The target is a polyketide cyclase from Bacilli, modelled with this sequence: MKFSFEVEAELTPQQIWPYYAEVNNWYKWEDDLQQISLDGQFKTGTVGKMTLAGQPPMNFTLTSVKDNEHFTDETTIPGVGTISFHHELKDLGTKTRIRHSIEFTPTDRKENVEDSRFLAGIFSDVPAAVFALIEAVR

The starting antibody Fv, with its heavy chain (HC) and light chain (LC) each numbered sequentially, is: VH: QITLKESGPTLVKPTQTLTLTCTFSGFSFSTDGAVISWIRQPPGKALEWLASILFNDDKINNPSLKSRLTVTKDTSKNQVVLTMTNMDPVDTATYYCARGHFDKFFLDPLDVWGQGTLVTVSS VL: DIQMTQSPSSLSTSVGDRVTITCRASQGIDILLAWYQQKPGKAPKLLIYAASKLQSGVASRFSGSGSGTDFTFTISSLQPEDVATYFCQQNKDMQLTFGQGTKLEIK

Structure prediction before any mutation:
Amino acid sequence: MKFSFEVEAELTPQQIWPYYAEVNNWYKWEDDLQQISLDGQFKTGTVGKMTLAGQPPMNFTLTSVKDNEHFTDETTIPGVGTISFHHELKDLGTKTRIRHSIEFTPTDRKENVEDSRFLAGIFSDVPAAVFALIEAVR
Amino acid sequence: QITLKESGPTLVKPTQTLTLTCTFSGFSFSTDGAVISWIRQPPGKALEWLASILFNDDKINNPSLKSRLTVTKDTSKNQVVLTMTNMDPVDTATYYCARGHFDKFFLDPLDVWGQGTLVTVSS
Amino acid sequence: DIQMTQSPSSLSTSVGDRVTITCRASQGIDILLAWYQQKPGKAPKLLIYAASKLQSGVASRFSGSGSGTDFTFTISSLQPEDVATYFCQQNKDMQLTFGQGTKLEIK
């Protein structure tokens, strides 16, 4: 199961990418972010930690990184499943398509409609985050 | 107002199967990201978690009791059912159901508890 | 699994005193710890979650602190109605575990 939001903006991938790759810039587009750190460079396999408002710290892993094109971070909820957060940039010439997606994979079972409702609740913040990203880059 | 109530037999014999029902109200299991957990407390002793069932039908059992426990839900009746096989006198305890819910990525602690039901296992 | 060790096992003190109870986890649980109050013959009541956050409707004399493996629960000024057993509980993973409890009494 995957939820996606995308817009086209008059920005280049190179203008946007520092707001992904420098995790201290995430404060500028993730409203709820209270703390973030990486245990290394912004590359595939690097582990990080973040704290959202009102929540405990959580670990995440960068599972795919390609400079100026996309990155995915992933969080596992033990006994429940894995949530992947995809961030994609497609250069269209004068515009860039920005796509943020959330994907849930349950542990040891098939997806059901309740997983969709759960994921939709998590996804509800994504459109605002994309607009905040665009504003932060401009 | 959120409420939970345990129901079932208060006396079982050794080797019998215990079936307990948790009836809840004041929340939607699926839309509130709810989790119902079964916890027991032997007289004068610590709390022991038994099993949990999530809104999405994920089930997690205490590994030390795994083969003895089955948890199911019926959202149309607002019920969660615990079945525990091969009861023994050491299983004498007060049994609670309790609610947590997911706040995005985390299960919040158990914020609502039933009043509990004492189950005695004796010959 | 993650073991929770609570100290002291019992405590007797006077109204108005500061009460401190500690809880130690067998491995790091970040701030994923809750404190419960259980009065005789009653179900547990959630007081503190995320190590330090007060549950809605809970008196401000209750507080918690700590991270990692070492956690502290405090009652700033003991009241007669605070006579109960107090438990910590980790919720880092779905296999919930509880401290053995601290029985609090008034002299």

All structures and outcomes described here are computational predictions, and none has been tested experimentally.

## Mutant 1

HC N56→Q/K104→F is predicted to be strongly deleterious relative to the starting design, the first incumbent. In that design, HC N56 in CDR-H2 lies against target R109 and E114 and hydrogen-bonds to D115 and, through the backbone, to N112. HC K104 in CDR-H3 forms salt bridges with target D32 and D125. Glutamine lengthens the amide side chain and phenylalanine removes the charge, but the mutant cannot be placed reliably, and their effects cannot be separated.

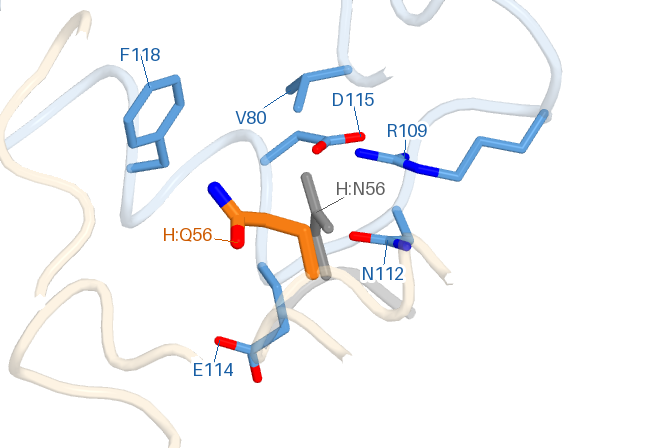
HC N56→Q, with the old side chain in gray, the new one in orange, and target residues including R109, N112 and D115 in blue. The close-ups each come from a single predicted structure, whose polar contacts are dashed; the text counts only contacts that most of the models share.

## Mutant 2

HC F102→L is predicted to be neutral, and the incumbent stays. The CDR-H3 phenylalanine contacts target I77 and F118, whereas leucine reaches only F118; HC F105 also loses target L52. A smaller hydrophobic residue apparently suffices here.

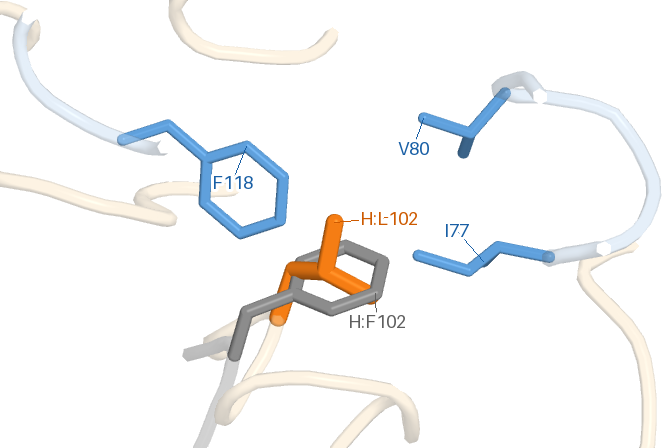
HC F102→L beside target I77, V80 and F118.

## Mutant 3

With HC S30→D/LC L32→F, the modelled interface deteriorates sharply. HC S30 in CDR-H1 only grazes target E114 and R117, while LC L32 in CDR-L1 rests on target P56. Aspartate might be repelled by E114, or the phenyl ring might crowd P56, but no dependable structure emerges to distinguish these possibilities.

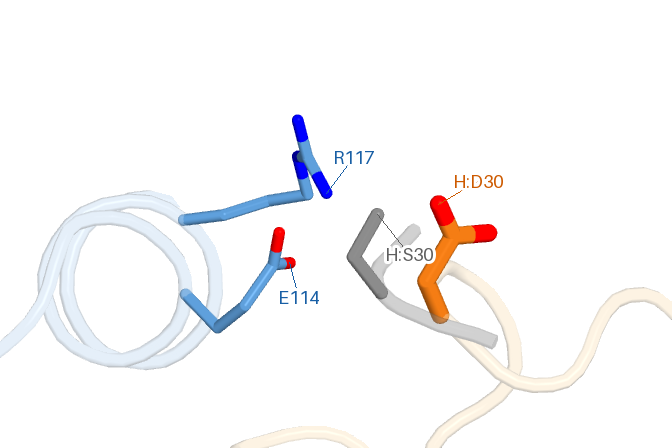
HC S30→D near target E114 and R117.

## Mutant 4

HC S30→R/N56→Y is a much poorer predicted binder. Both mutations put large side chains where small polar ones sit near target E114, and arginine also brings positive charge toward target R117. Crowding or repulsion is plausible, although the mutant's own contacts are uncertain.

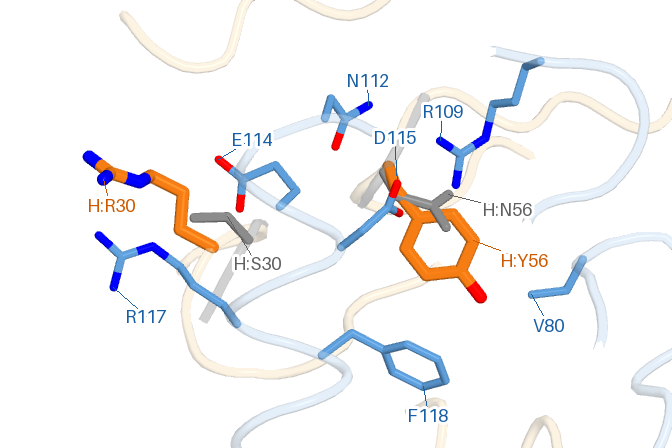
HC S30→R/N56→Y with target R109, E114, D115 and R117.

## Mutant 5

The CDR-H3 pair HC K104→F/F105→Y is predicted to destabilize the complex greatly. HC F105 normally sits among hydrophobic target residues L52, M58, I83, F85 and I122, where a tyrosine hydroxyl could be costly to bury. The lysine's salt bridges are also forfeited, and either change could explain why no clear binding mode remains.

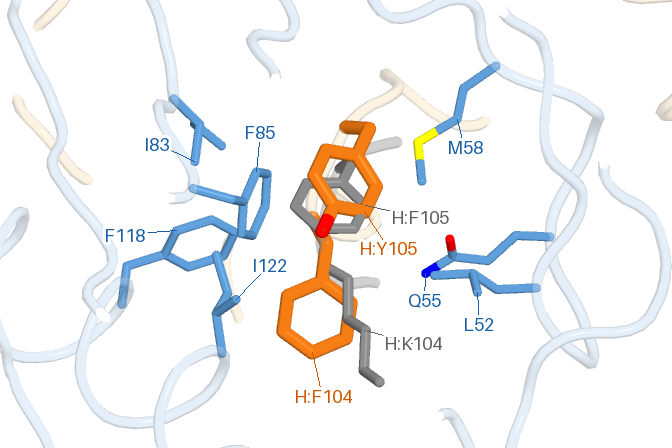
HC K104→F/F105→Y among target L52, M58, I83, F85 and I122.

## Mutant 6

For HC N56→Q/K104→N, the predicted effect is strongly deleterious. Asparagine keeps HC position 104 polar but has neither the charge nor the reach that lysine offers target D32 and D125. The binder's placement is unresolved, as in mutant 1, and the glutamine common to both may share responsibility.

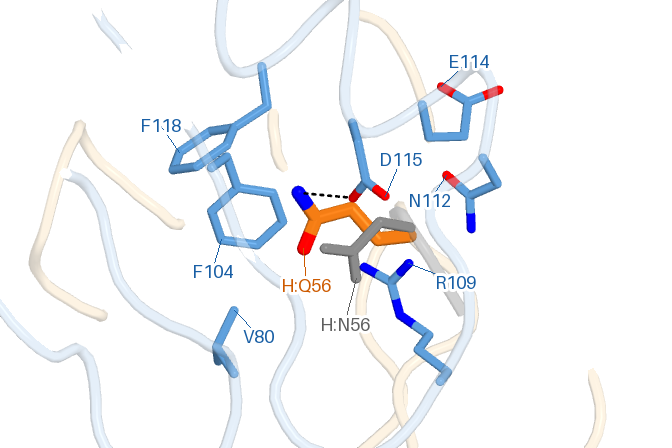
HC N56→Q near target R109, N112, E114 and D115.

## Mutant 7

HC N56→K/F106→Q makes a far poorer predicted binder. Lysine introduces positive charge beside target R109, while glutamine replaces a CDR-H3 ring that covers target Q55, P56 and M58. Either could be costly, but the model gives no trustworthy view of the new contacts.

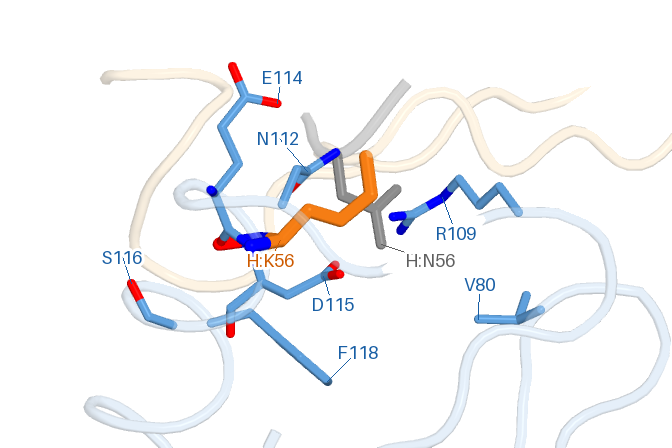
HC N56→K beside target R109, E114 and D115.

## Mutant 8

On its own, HC F106→Y is predicted to be deleterious. Adding just a hydroxyl to the ring that meets target Q55, P56 and M58 leaves the complex without a well-defined arrangement. This largely nonpolar contact may offer the hydroxyl neither room nor a partner.

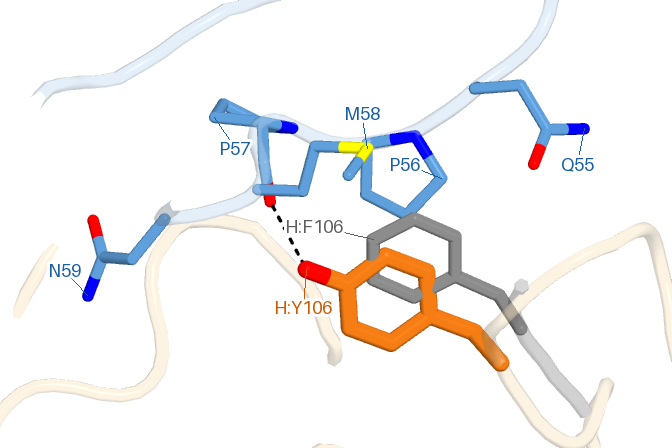
HC F106→Y against target Q55, P56, P57 and M58.

## Mutant 9

The modelled interface deteriorates with HC N56→S/LC L32→F. Serine may be too short to reproduce the asparagine's hydrogen bond to target D115, and phenylalanine may fit target P56 less well than leucine. The new geometry is uncertain, and neither mutation is tested alone.

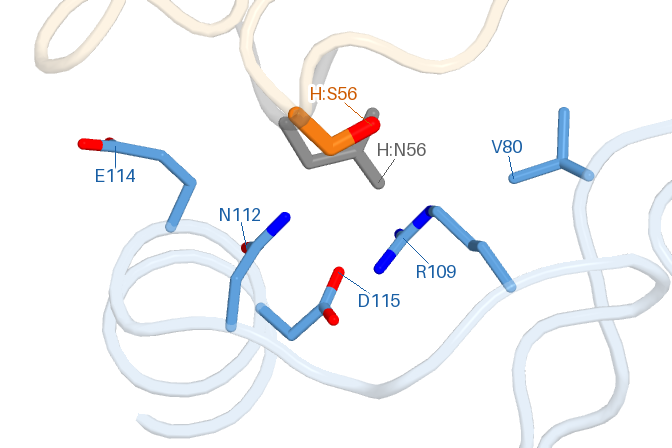
HC N56→S with target R109, N112 and D115.

## Mutant 10

With HC N56→M, the modelled interface improves greatly, and this mutant becomes the incumbent. Methionine gives up the hydrogen bond to target D115, keeps the E114 contact and reaches F118, while backbone hydrogen bonds now engage R109 as well as N112. Its flexible, nonpolar side chain probably suits the aromatic surface of F118 while leaving the backbone free to make polar contacts.

Elsewhere, LC M94 gains target I77. HC K104 leaves target Q55 and meets I122, which HC F105 relinquishes. These shifts may also contribute.

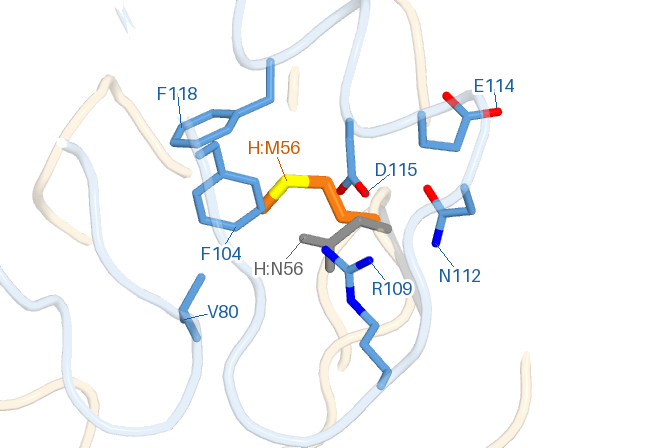
HC N56→M among target R109, N112, E114, D115 and F118.

## Mutant 11

Against the new incumbent, LC L32→I/D93→T is a poorer predicted binder. Isoleucine preserves the contact with target P56, but in CDR-L3 threonine does not maintain the aspartate's contact with target P78, and LC M94 loses target I77. The losses point toward LC position 93, although the pairing prevents a firm assignment.

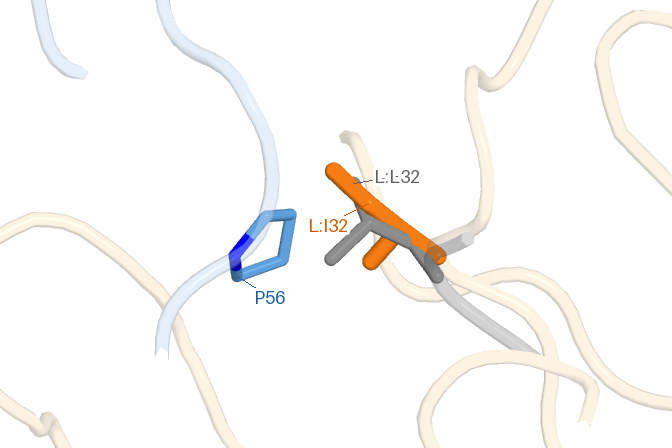
LC L32→I beside target P56.

## Mutant 12

HC L54→G is predicted to destabilize the complex severely. Glycine removes the CDR-H2 side chain that rests on target V80 and may loosen the loop. HC D58, HC K104 and LC I31 also lose packing against target R109, I122 and P56, respectively. A new hydrogen bond from HC D103 to target Q55 and the return of HC F105 to target I122 evidently do not compensate.

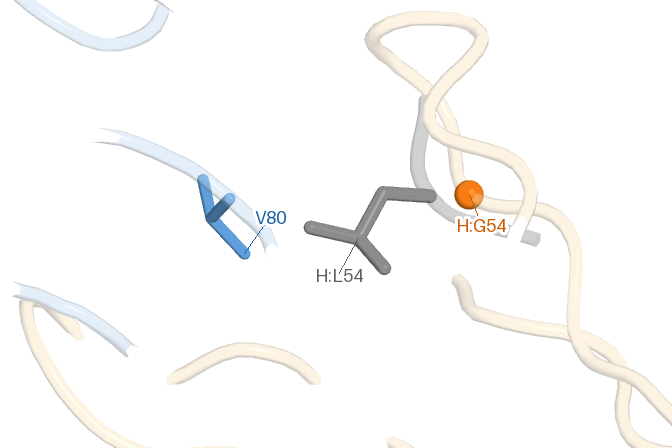
HC L54→G next to target V80.

## Mutant 13

HC K104→R leaves predicted binding essentially unchanged and is not carried forward. In the incumbent, the lysine's only steady contact is target I122. Arginine keeps it and adds a salt bridge to target D32, while HC F105 gains target T75. The added contacts bring no evident advantage, suggesting that either long, basic side chain serves.

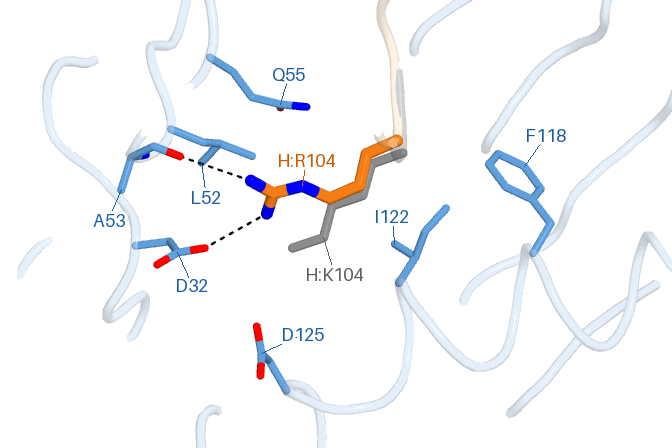
HC K104→R with target D32, I122 and D125.

## Mutant 14

HC F105→R is predicted to be deleterious. Arginine retains target M58 and F85 and exchanges I83 for I77, while HC D103 loses its backbone hydrogen bond to target Q55. Its aliphatic stem can still pack, but the charged tip probably fits poorly in such hydrophobic surroundings.

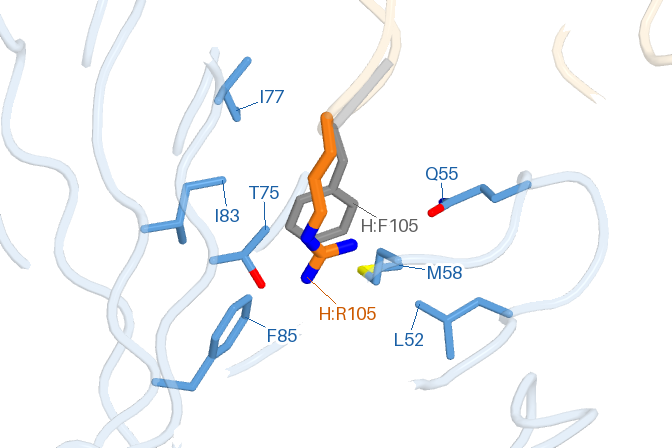
HC F105→R among target M58, I77, I83 and F85.

## Mutant 15

HC K104→G yields a much poorer predicted binder. No side chain remains to meet target I122, and the binder no longer adopts a convincing orientation. Since arginine is tolerated, length, positive charge or both may matter, although glycine could also make CDR-H3 too flexible.

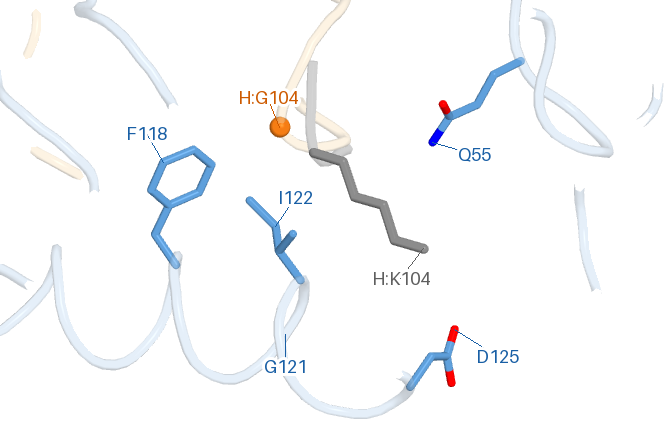
HC K104→G near target Q55, I122 and D125.

## Mutant 16

Under HC I60→T/F105→V, the modelled interface deteriorates greatly. HC I60 in CDR-H2 brushes target P78, G79 and V80, whereas threonine makes no lasting contact. Valine meets target I77 and I122 in place of the phenylalanine's M58, I83 and F85. HC F102 and LC M94 lose target I77 and HC D58 loses target V80, although LC K53 gains a hydrogen bond to the backbone of target G54. Valine probably underfills the hydrophobic site, but the threonine may also contribute.

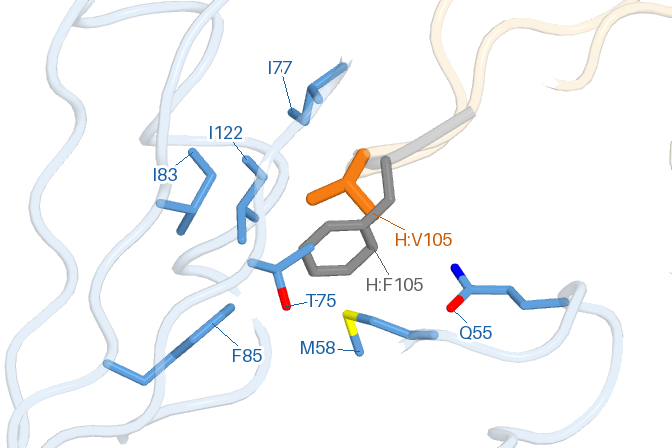
HC F105→V with target M58, I77, I83, F85 and I122.

## Mutant 17

HC G33→F/D58→S is predicted to be beneficial and replaces the incumbent. In CDR-H1, where glycine makes no steady contact, phenylalanine lightly touches target R117 and F118. In CDR-H2, serine keeps the contact with target V80 and replaces the salt bridge to R109 with a hydrogen bond, while HC M56 now packs against R109 too. The smaller residue may let that arginine settle against the methionine, but neither mutation can be credited separately.

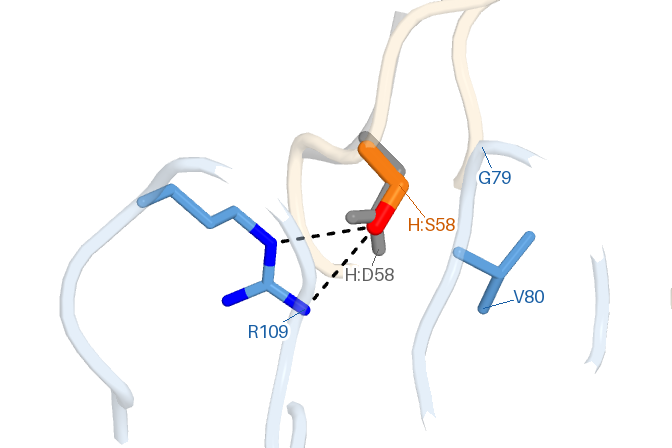
HC D58→S beside target G79, V80 and R109.

## What the predictions favor

The best design, a far better predicted binder than the start, carries HC G33→F/N56→M/D58→S: VH: QITLKESGPTLVKPTQTLTLTCTFSGFSFSTDFAVISWIRQPPGKALEWLASILFMDSKINNPSLKSRLTVTKDTSKNQVVLTMTNMDPVDTATYYCARGHFDKFFLDPLDVWGQGTLVTVSS VL: DIQMTQSPSSLSTSVGDRVTITCRASQGIDILLAWYQQKPGKAPKLLIYAASKLQSGVASRFSGSGSGTDFTFTISSLQPEDVATYFCQQNKDMQLTFGQGTKLEIK

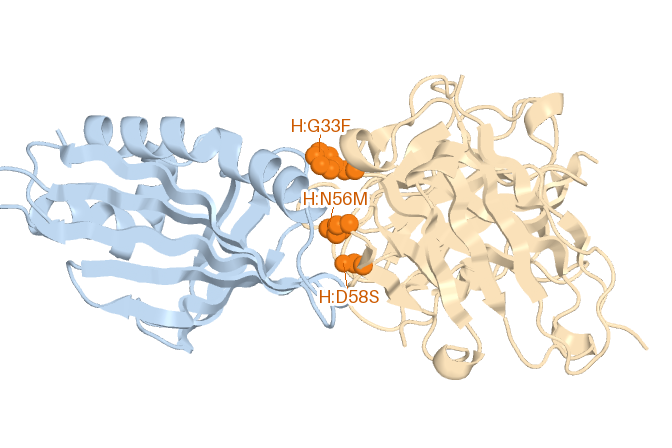
The whole final complex, with the target in pale blue, the binder in pale orange and the side chains of HC G33→F/N56→M/D58→S as orange spheres.

This confidently modelled interface is largely hydrophobic, supported by hydrogen bonds. In CDR-H2, the predictions favor leucine at HC 54 against target V80 and, most clearly, methionine at HC 56, which joins HC F55 on target E114 and F118. Serine at HC 58 and phenylalanine at HC 33 are favored as a pair, so a salt bridge to target R109 appears dispensable.

In CDR-H3, phenylalanine is preferred at HC 105, against target M58, I83 and F85, and at HC 106, over target Q55, P56 and M58. HC 102 accepts phenylalanine or leucine. HC 104 does best with lysine or arginine, a preference the final structure does not explain, since the lysine has no steady target contact there. The light chain completes the surface, with LC I31 and L32 on target P56, LC D93 on target P78, and LC M94 on target I77 and V80.

The predictions argue against glycine at HC 54 or 104, arginine at HC 105 and tyrosine at HC 106. Charged residues at HC 30, the other replacements tried at HC 56, 104 and 105, and changes at HC 60, LC 32 or LC 93 warrant caution on weaker evidence, because they fare poorly in pairs and are never tested alone.